Scientist: What is the target, and where does the binder sit?

Colleague: It is a tyrosinase C-terminal domain-containing protein from Agaricomycetes fungi. The site spans strands, a helix and loops, mixing hydrophobic and polar side chains.

Scientist: The target sequence is: MTEFIDWTVRIRINKYELDGSFSVLVFLGDIPDDPAEWRSSPNYVGAHRAFVSGGYGDHRGDPDAITEGFVHLNSTIAAKSGLSSFDPKEVVPYLKRELGWRIQKANRSPVDAGDVPSLQIVVIATPMRMNEGEPFPEPCGDPKHHHEITSGRAGGYLE

The starting minibinder is: DEEEEKLQYLVALSEMAQAKEEYEEVLKSGIKDGTLTFTYKYKKDGKDVTETKTLPLNKENLNQ

The two are predicted to dock like this:
């Protein structure tokens, strides 16, 4: 039996807010100034993509307008942080320093997170267990939200 | 060293959990035929280990 913590970023955003398809890109570490270099950066972790079909209209009241995605952090934390564990005492300070995000339209143009009021990025720590003989790890406790990591930042947690 | 080896194993387990989530999302999309194959690598007792898991794509997995 092996226990660990699975660190994820949960991204929620109104998919109609940017007049077309877009991505929310997640990074650990410095982010290049040039958007053309974002997806090739060694600090790029992953993205949440919002696909918007060609139908246009006012969708602000649409209950399906909010999309949700998850970006898993553990592989990149292990590769880049120098930390020896996934313990919150080590991971939370690291993520406060290094977690960042950018928004990029399908045409690769950037959008300032401060111009996207629906964007909500939250870090979640999920306790996990791998039992011998089981095919996959399973959650073994309630996810813990670490709102302190993104609070006060454009696109971060809002109370 | 032993701490790095354990961390790499935990990374492999994290990737397995992520792969299961992706598999479940594929099942919800209604795709009916084929398989998904997941491969992950880690070190155990100083040796490289490669594990592969293969899951069928069918509607019956949605009821698990």
């Amino acid at each position: 039996m092996t226990e660990f913590i699975d660190w994820t970023v949960r991204i929620r955003i109104n998919k109609y807010e940017l007049d077309g398809s877009f991505s929310v890109l997640v990074f650990l570490g410095d982010i290049p100034d040039d958007p053309a270099e974002w997806r090739s950066s060694p600090n790029y972790v992953g993205a949440h993509r919002a696909f918007v079909s060609g139908g246009y209209g006012d969708h602000r009241g649409d209950p399906d307008a909010i999309t949700e995605g998850f970006v898993h952090l553990n592989s990149t934390i292990a590769a880049k942080s120098g930390l020896s564990s996934f313990d919150p005492k080590e991971v939370v300070p690291y993520l406060k320093r290094e977690l960042g995000w950018r928004i990029q339209k399908a045409n690769r143009s950037p959008v300032d997170a401060g111009d996207v009021p629906s964007l909500q990025i939250v870090v979640i720590a999920t306790p996990m267990r791998m039992n011998e003989g089981e095919p996959f790890p399973e959650p073994c406790g309630d996810p813990k939200h670490h709102h302190e990591i993104t609070s006060g930042r454009a696109g971060g947690y809002l109370e | 060293d032993e701490e790095e080896e354990k961390l790499q194993y935990l990374v492999a387990l994290s990737e397995m959990a992520q792969a299961k989530e992706e598999y479940e999302e594929v099942l919800k999309s209604g795709i009916k035929d084929g398989t998904l194959t997941f491969t992950y690598k880690y070190k155990k007792d100083g040796k490289d280990v490669t594990e592969t898991k293969t899951l069928p794509l069918n509607k019956e997995n949605l009821n698990q």

Colleague: The binder's first helix runs from the target's Phe86 and Phe4 toward its loop around Phe136, which a binder strand also reaches. All structures and binding outcomes here are computed, not measured. Each trial is compared with the working design, the best so far.

Scientist: Binder Leu55, on the second strand, touches the target's Phe136. I can only afford substitutions that improve binding. Does leucine 55 to valine qualify?

Colleague: It doesn't; predicted binding goes down, so leucine stays. Valine touches the target's Pro135 and Phe136, and binder Phe38 also meets Phe136. These contacts don't explain the decline.

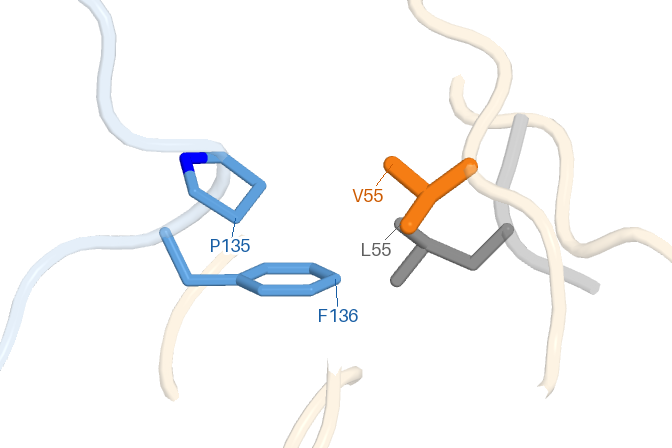
Leucine 55 to valine by Pro135 and Phe136, with the old binder overlaid on the new pose, the old side chain gray, the new one orange and target residues blue. Each close-up shows one of several predicted models, with close polar atoms joined by dashes; the text follows the consensus of the predictions, so the two can differ.

Scientist: Leu7, in the binder's helix, lies against the target's Ala78, Ser84, Ser85 and Phe86. Does leucine 7 to lysine reduce affinity?

Colleague: Yes, predicted affinity falls, and leucine is kept. The model cannot place this variant reliably, so its contacts are unknown. Plausibly, a charge is unwelcome beside the target's alanine and phenylalanine.

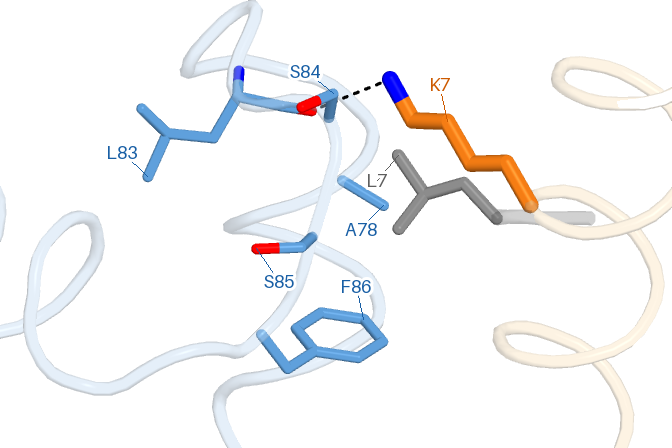
Leucine 7 to lysine, with the target's Ala78 and Leu83 through Phe86.

Scientist: Binder Tyr42, on the first strand, has no consistent target contact. Does tyrosine 42 to phenylalanine weaken binding?

Colleague: No, modelled binding looks unaffected, and tyrosine remains. Phenylalanine makes no consistent contact either, so the hydroxyl probably matters little to the interface.

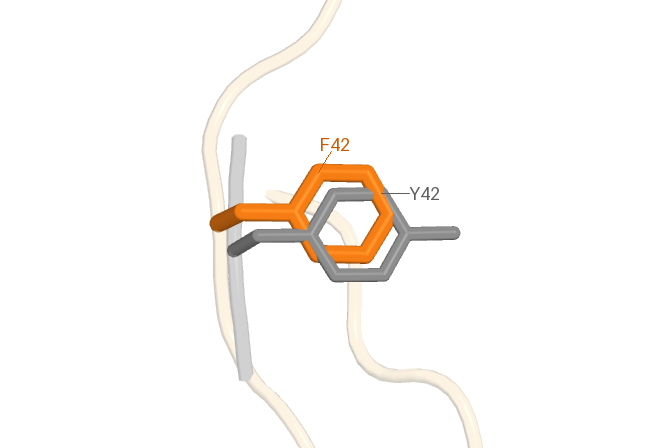
Tyrosine 42 to phenylalanine, with no target residue near enough to draw.

Scientist: Binder Glu22, in the helix, has no lasting target contact. Lys53, on the second strand, hydrogen-bonds to the backbone of the target's Pro135 and touches Phe136. Do glutamate 22 to tyrosine and lysine 53 to valine together earn a place in my budget?

Colleague: They do; predicted binding goes up, and both enter the working design. Tyr22 makes no lasting contact, Val53 rests against Pro135, and binder Phe38 reaches Phe136. Binder Leu13 leaves the target's Pro137, and Glu21 loses its hydrogen bond to the target's His72. Valine may suit both the strand and the nonpolar proline ring, but neither substitution can be credited alone.

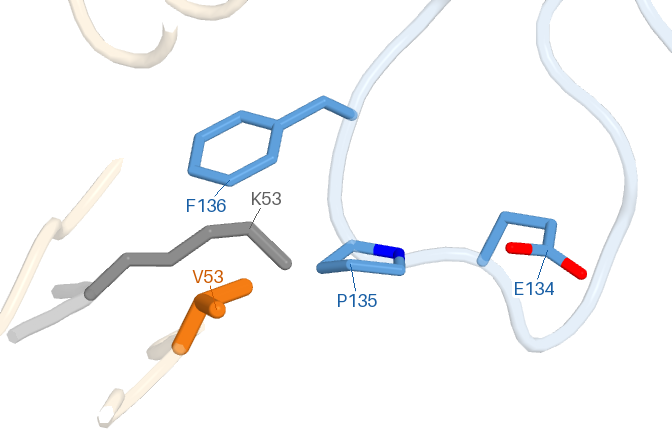
Lysine 53 to valine, with the target's Glu134, Pro135 and Phe136.

Scientist: The binder's helical Lys20 touches the target's Phe136 and forms a salt bridge with Glu138. Does lysine 20 to isoleucine lower affinity?

Colleague: Yes, computed affinity decreases, so lysine stays. Isoleucine keeps Phe136 but loses the salt bridge, and binder Phe38 and Val53 lose touch with that loop. Lysine probably serves twice, with its carbon chain against the ring and its charge by the glutamate.

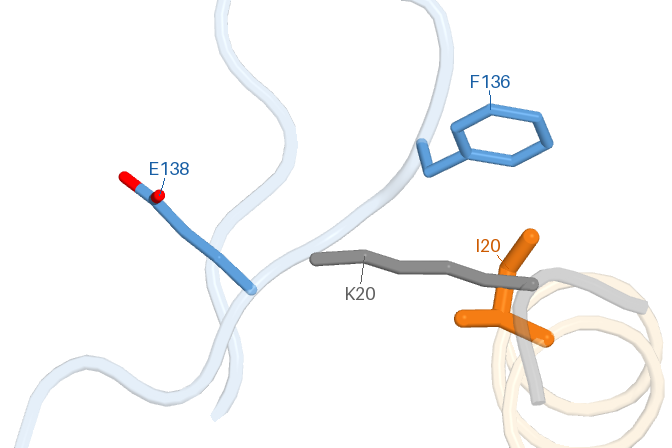
Lysine 20 to isoleucine, with the target's Phe136 and Glu138.

Scientist: Binder Ser14, also helical, sits against the target's Asn74 and hydrogen-bonds to it. Does serine 14 to tyrosine weaken binding?

Colleague: Yes, it is predicted to, and serine is retained. Tyrosine touches the target's Phe4, Asp6, His72 and Asn74, but the hydrogen bond is gone. Binder Ala17 gains the target's Pro137 while Val11 loses Ser75. Broader contact apparently cannot replace a small side chain's polar fit.

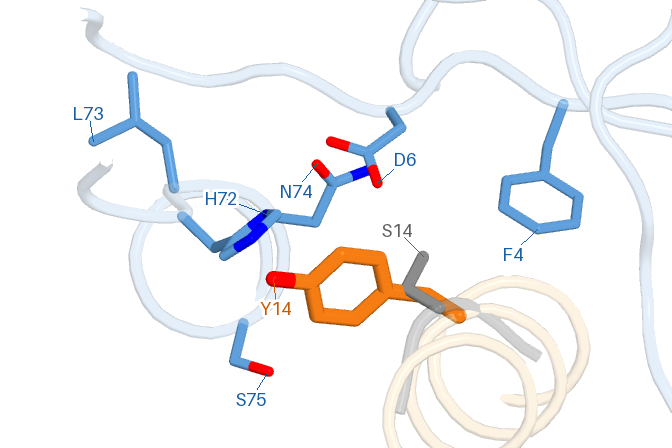
Serine 14 to tyrosine, with the target's Phe4, Asp6, His72 and Asn74.

Scientist: Binder Val53 touches the target's Pro135. If I pay only for gains, does valine 53 to leucine qualify?

Colleague: It doesn't; predicted binding is flat, so valine stays. Leucine reaches Phe136 as well as Pro135, which suggests either side chain covers this spot adequately.

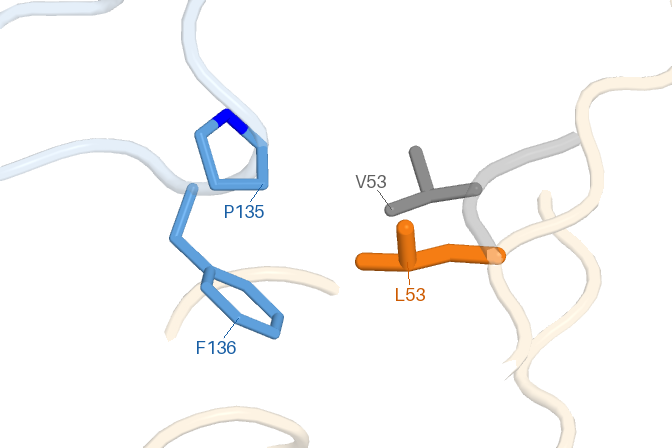
Valine 53 to leucine, with the target's Pro135 and Phe136.

Scientist: Back to binder Leu7, against the target's Ala78, Ser84, Ser85 and Phe86. Does leucine 7 to phenylalanine reduce affinity?

Colleague: No, predicted affinity increases, and Phe7 joins the working design. The ring keeps those neighbors and adds the target's Leu83. Binder Val11 trades the target's Ser75 for Ala78, while binder Glu15 and Glu21 hydrogen-bond to Ser75 and His72, respectively. The larger hydrophobic group probably fills the space between the target's helix and loop more fully.

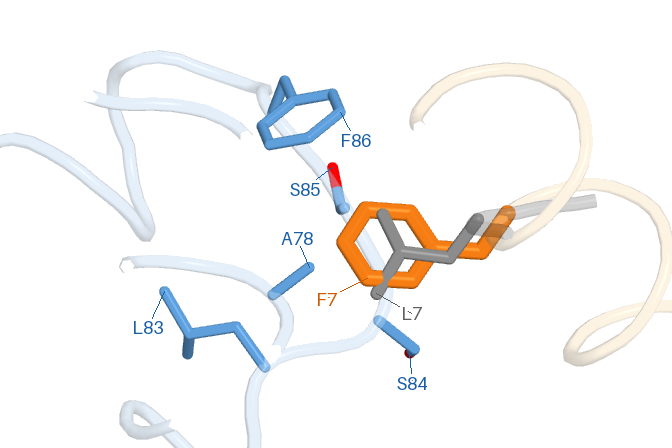
Leucine 7 to phenylalanine, with the target's Ala78 and Leu83 through Phe86.

Scientist: Binder Ser14 bonds to the target's Asn74, and Phe38, on the first strand, touches the target's Phe136. Does serine 14 to tyrosine with phenylalanine 38 to tryptophan weaken binding?

Colleague: Yes, greatly, by prediction, and neither is kept. Tyr14 touches Phe4, Asp6 and Asn74 on the target without the hydrogen bond, and Trp38 still meets Phe136. The bonds from binder Glu15 and Glu21 vanish too. Tyrosine was unfavorable alone, so it likely contributes; tryptophan's share is unclear.

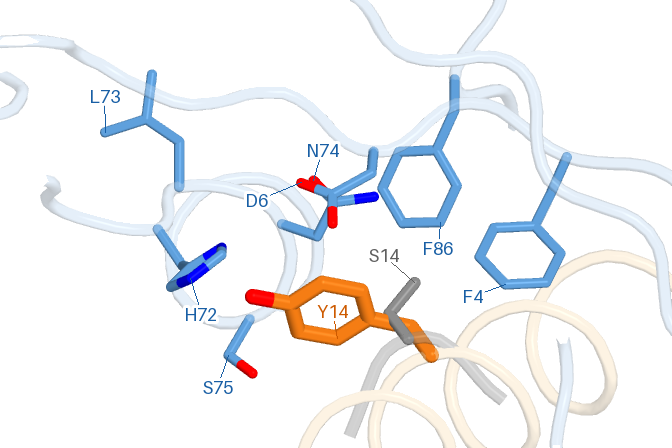
Serine 14 to tyrosine in the paired trial, with the target's Phe4, Asp6 and Asn74.

Scientist: Gln18, in the binder's helix, touches the target's His72. Does glutamine 18 to alanine bring a gain worth paying for?

Colleague: It doesn't; computed binding is about level, and glutamine remains. Alanine still touches His72, so the amide seems dispensable.

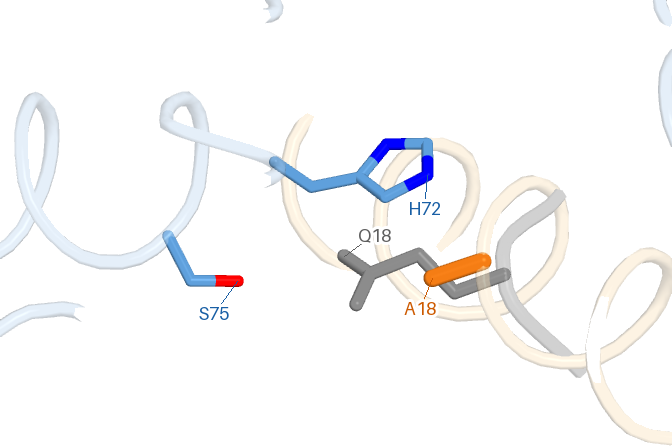
Glutamine 18 to alanine, with the target's His72 and Ser75.

Scientist: The binder's helical Leu10 lies against the target's Phe4 and Phe86, and Val53 against Pro135. Do leucine 10 to glutamine and valine 53 to lysine reduce affinity?

Colleague: Yes, modelled affinity drops, so both are set aside. Gln10 keeps the rings and hydrogen-bonds to the target's Glu3 backbone. Lys53 touches Pro135 without its original hydrogen bond, while binder Met16 and Phe38 lose Phe136, and Glu15 loses its bond. Polar groups may suit these nonpolar surfaces poorly, though the two effects can't be separated.

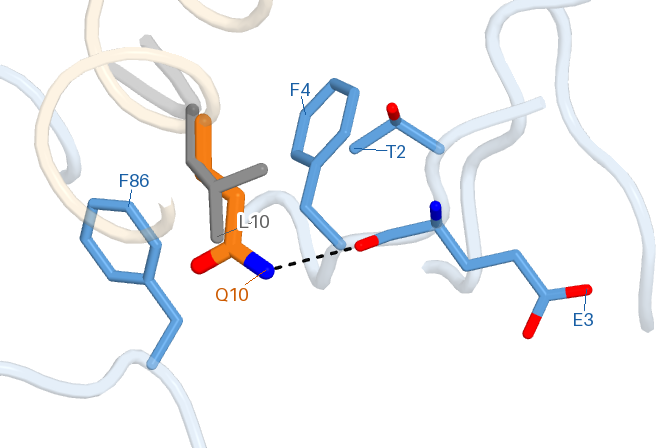
Leucine 10 to glutamine, with the target's Glu3, Phe4 and Phe86.

Scientist: Binder Ser14 bonds to the target's Asn74, while Tyr40, on the first strand, only grazes the target's Met130. Do serine 14 to aspartate and tyrosine 40 to glycine weaken binding?

Colleague: Yes, the predicted loss is large, and neither carries forward. Asp14 keeps the hydrogen bond but puts negative charge near the target's Asp6. Gly40 has no consistent contact, and binder Tyr23 loses the target's Phe136. Charge repulsion, a strand loosened by glycine, or both could be responsible.

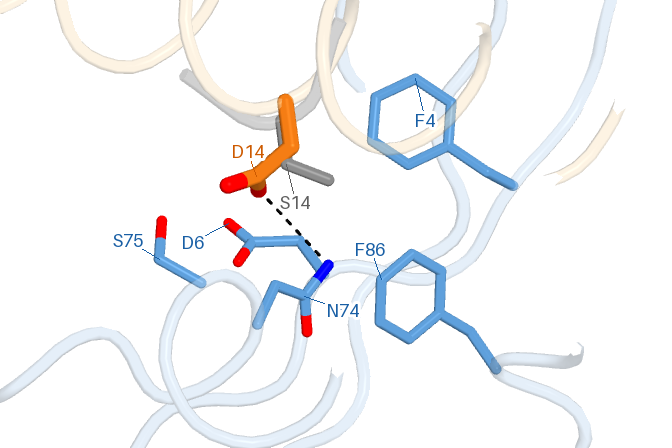
Serine 14 to aspartate, with the target's Asp6 and Asn74.

Scientist: That helical Tyr23 touches the target's Phe136 in the working design. Does tyrosine 23 to tryptophan make my budget?

Colleague: It doesn't; predicted binding goes down, and tyrosine stays. Tryptophan has no lasting target contact, and binder Phe38 and Val53 lose the target's Phe136 and Pro135. The bulkier ring may disturb the cluster holding that loop.

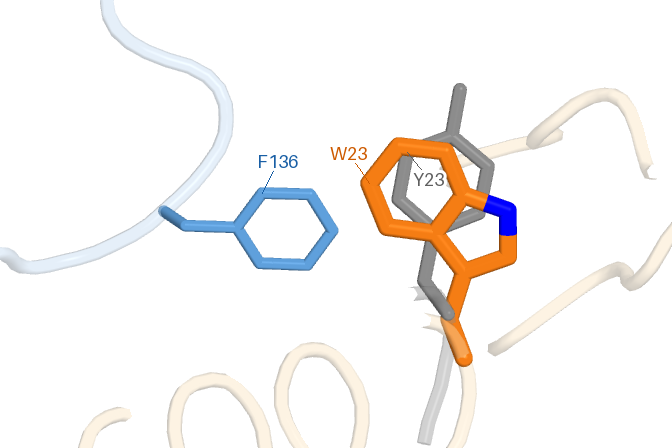
Tyrosine 23 to tryptophan, with the target's Phe136.

Scientist: Binder Phe7 touches the target's Ala78 and Leu83 through Phe86, and Val53 touches Pro135. Do phenylalanine 7 to glutamine and valine 53 to isoleucine lower affinity?

Colleague: Yes, predicted affinity falls sharply, so neither is adopted. Gln7 gives up the ring's contacts for a hydrogen bond to the Leu83 backbone, and binder Val11 slips from Ala78 and Phe86 to Ser75. Ile53 touches Pro135 and Phe136, although binder Tyr23 loses Phe136. Since leucine was tolerated at 53, I suspect position 7, but this trial doesn't isolate it.

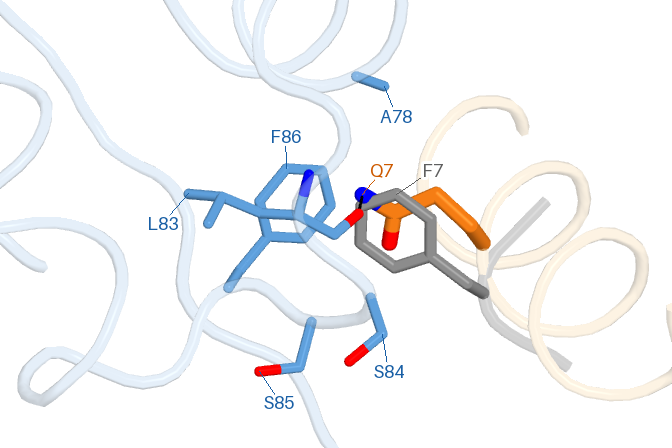
Phenylalanine 7 to glutamine, with the target's Ala78 and Leu83 through Phe86.

Scientist: Binder Leu55 still touches the target's Phe136. In the present working design, does leucine 55 to valine weaken binding?

Colleague: No, it is predicted to strengthen it, and Val55 is carried forward. Valine touches the same Phe136, so contacts don't explain the gain. This substitution was unfavorable before Phe7, Tyr22 and Val53 arrived in the binder, which suggests its effect depends on the surrounding sequence.

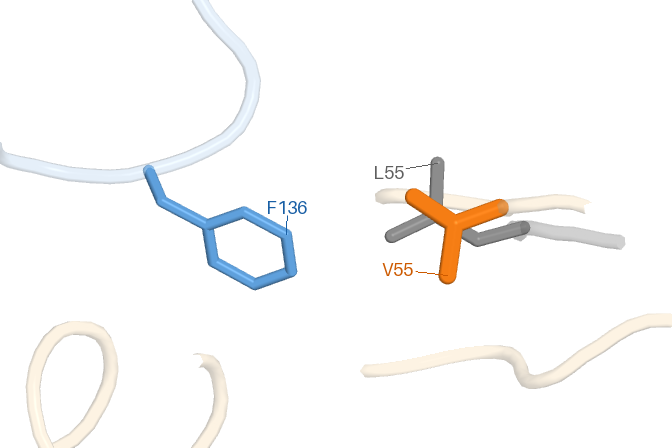
Leucine 55 to valine, with the target's Phe136.

Scientist: In the binder's helix, Leu13 touches the target's Thr2, Phe4 and Met130, and Glu15 now just brushes Ser75. Do leucine 13 to phenylalanine and glutamate 15 to glutamine qualify for my budget?

Colleague: They don't; computed binding declines, and the working design stands. Both new residues keep their predecessors' neighbors, so the contacts give no clear cause.

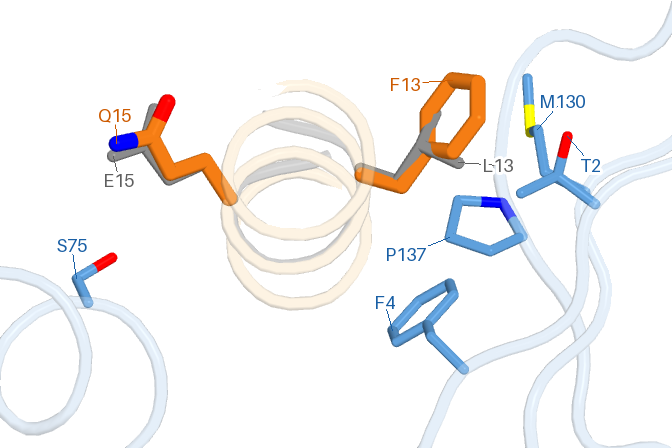
Leucine 13 to phenylalanine and glutamate 15 to glutamine, with the target's Thr2, Phe4, Ser75 and Met130.

Scientist: The binder's helical Met16 rests against the target's Phe136 and Pro137. Does methionine 16 to tryptophan reduce affinity?

Colleague: Yes, predicted affinity drops steeply, so methionine stays. Tryptophan keeps both neighbors, but binder Ser14 loses its hydrogen bond to the target's Asn74 and touches Phe4, while binder Leu13 gains Pro137. The rigid ring may nudge the helix where flexible methionine fits easily.

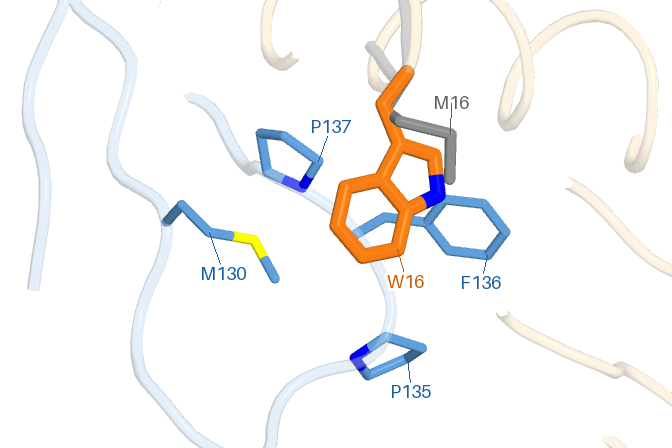
Methionine 16 to tryptophan, with the target's Phe136 and Pro137.

Scientist: Take binder Leu13 again, against the target's Thr2, Phe4 and Met130. Does leucine 13 to phenylalanine alone weaken binding?

Colleague: Yes, in the prediction it does, and leucine remains. Phenylalanine keeps those contacts, but binder Tyr9 loses Thr2. The ring may be too bulky here, which could also account for the earlier paired result.

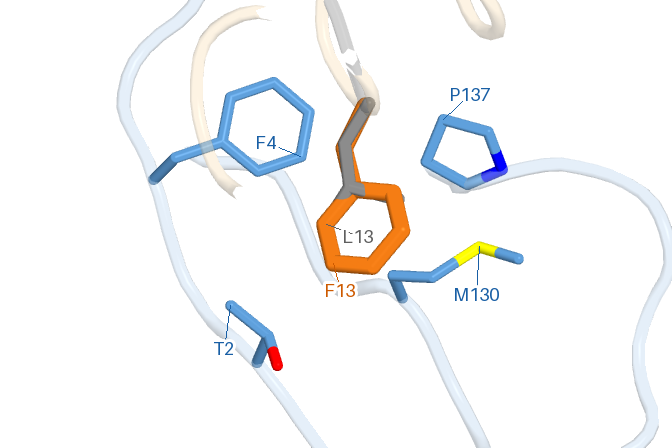
Leucine 13 to phenylalanine, with the target's Thr2, Phe4 and Met130.

Scientist: Binder Leu10 touches the target's Phe4 and Phe86. With money only for improvements, should I take leucine 10 to asparagine?

Colleague: No; predicted binding falls a long way, and leucine is kept. Asparagine has no consistent contact, and the binder shifts. Its Phe7 loses the target's Ala78, Leu83 and Ser84, while its Met16 and Ala17 move onto Phe4. Together with the glutamine trial, this suggests a hydrophobic side chain here anchors the helix.

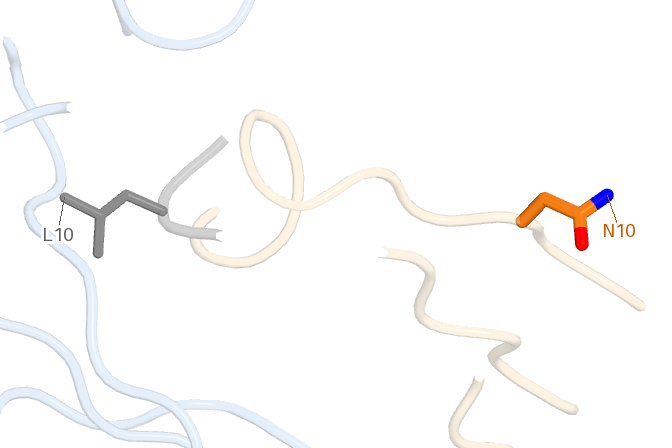
Leucine 10 to asparagine, with the old binder overlaid on the new pose and no target residue near enough to draw.

Scientist: Which design comes out best overall?

Colleague: The one carrying leucine 7 to phenylalanine, glutamate 22 to tyrosine, lysine 53 to valine and leucine 55 to valine. It is predicted to bind far better than the start, with a confidently modelled interface.

Its sequence is: DEEEEKFQYLVALSEMAQAKEYYEEVLKSGIKDGTLTFTYKYKKDGKDVTETVTVPLNKENLNQ

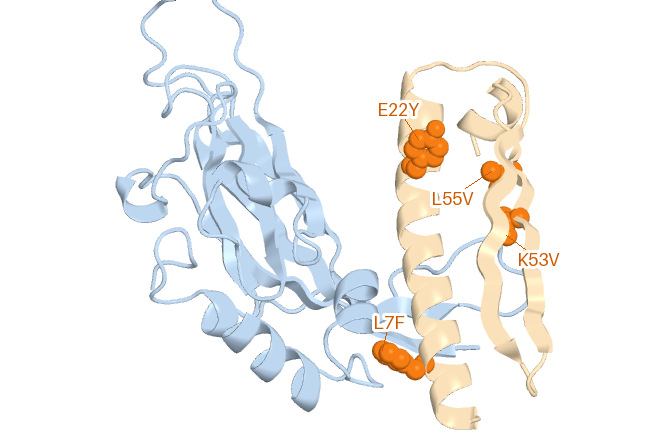
The final complex, with the target pale blue, the binder pale orange and side chains differing from the start as orange spheres.

Scientist: So what does this target want from a binder?

Colleague: The predictions favor two hydrophobic regions with a polar link between them. In one, binder Phe7, Leu10, Val11 and Leu13 cover the surface around the target's Leu83, Phe86, Phe4 and Met130. Position 7 favors an aromatic ring, while 10 and 13 favor leucine. Between the regions, small, uncharged binder Ser14 hydrogen-bonds to the target's Asn74.

In the other, binder Met16, Lys20, Tyr23, Phe38 and Val55 surround the target's Phe136, with valine or leucine at 53 against Pro135. Position 16 favors a flexible hydrophobic chain, and 20 a positive charge for the target's Glu138. Valine's advantage at 55 depends on context, while 18 and 42 tolerated the substitutions tried.

The predictions argue against polar or charged residues at 7 and 10, extra bulk at 13, 14, 16 and 23, and, more tentatively, negative charge near the target's Asp6.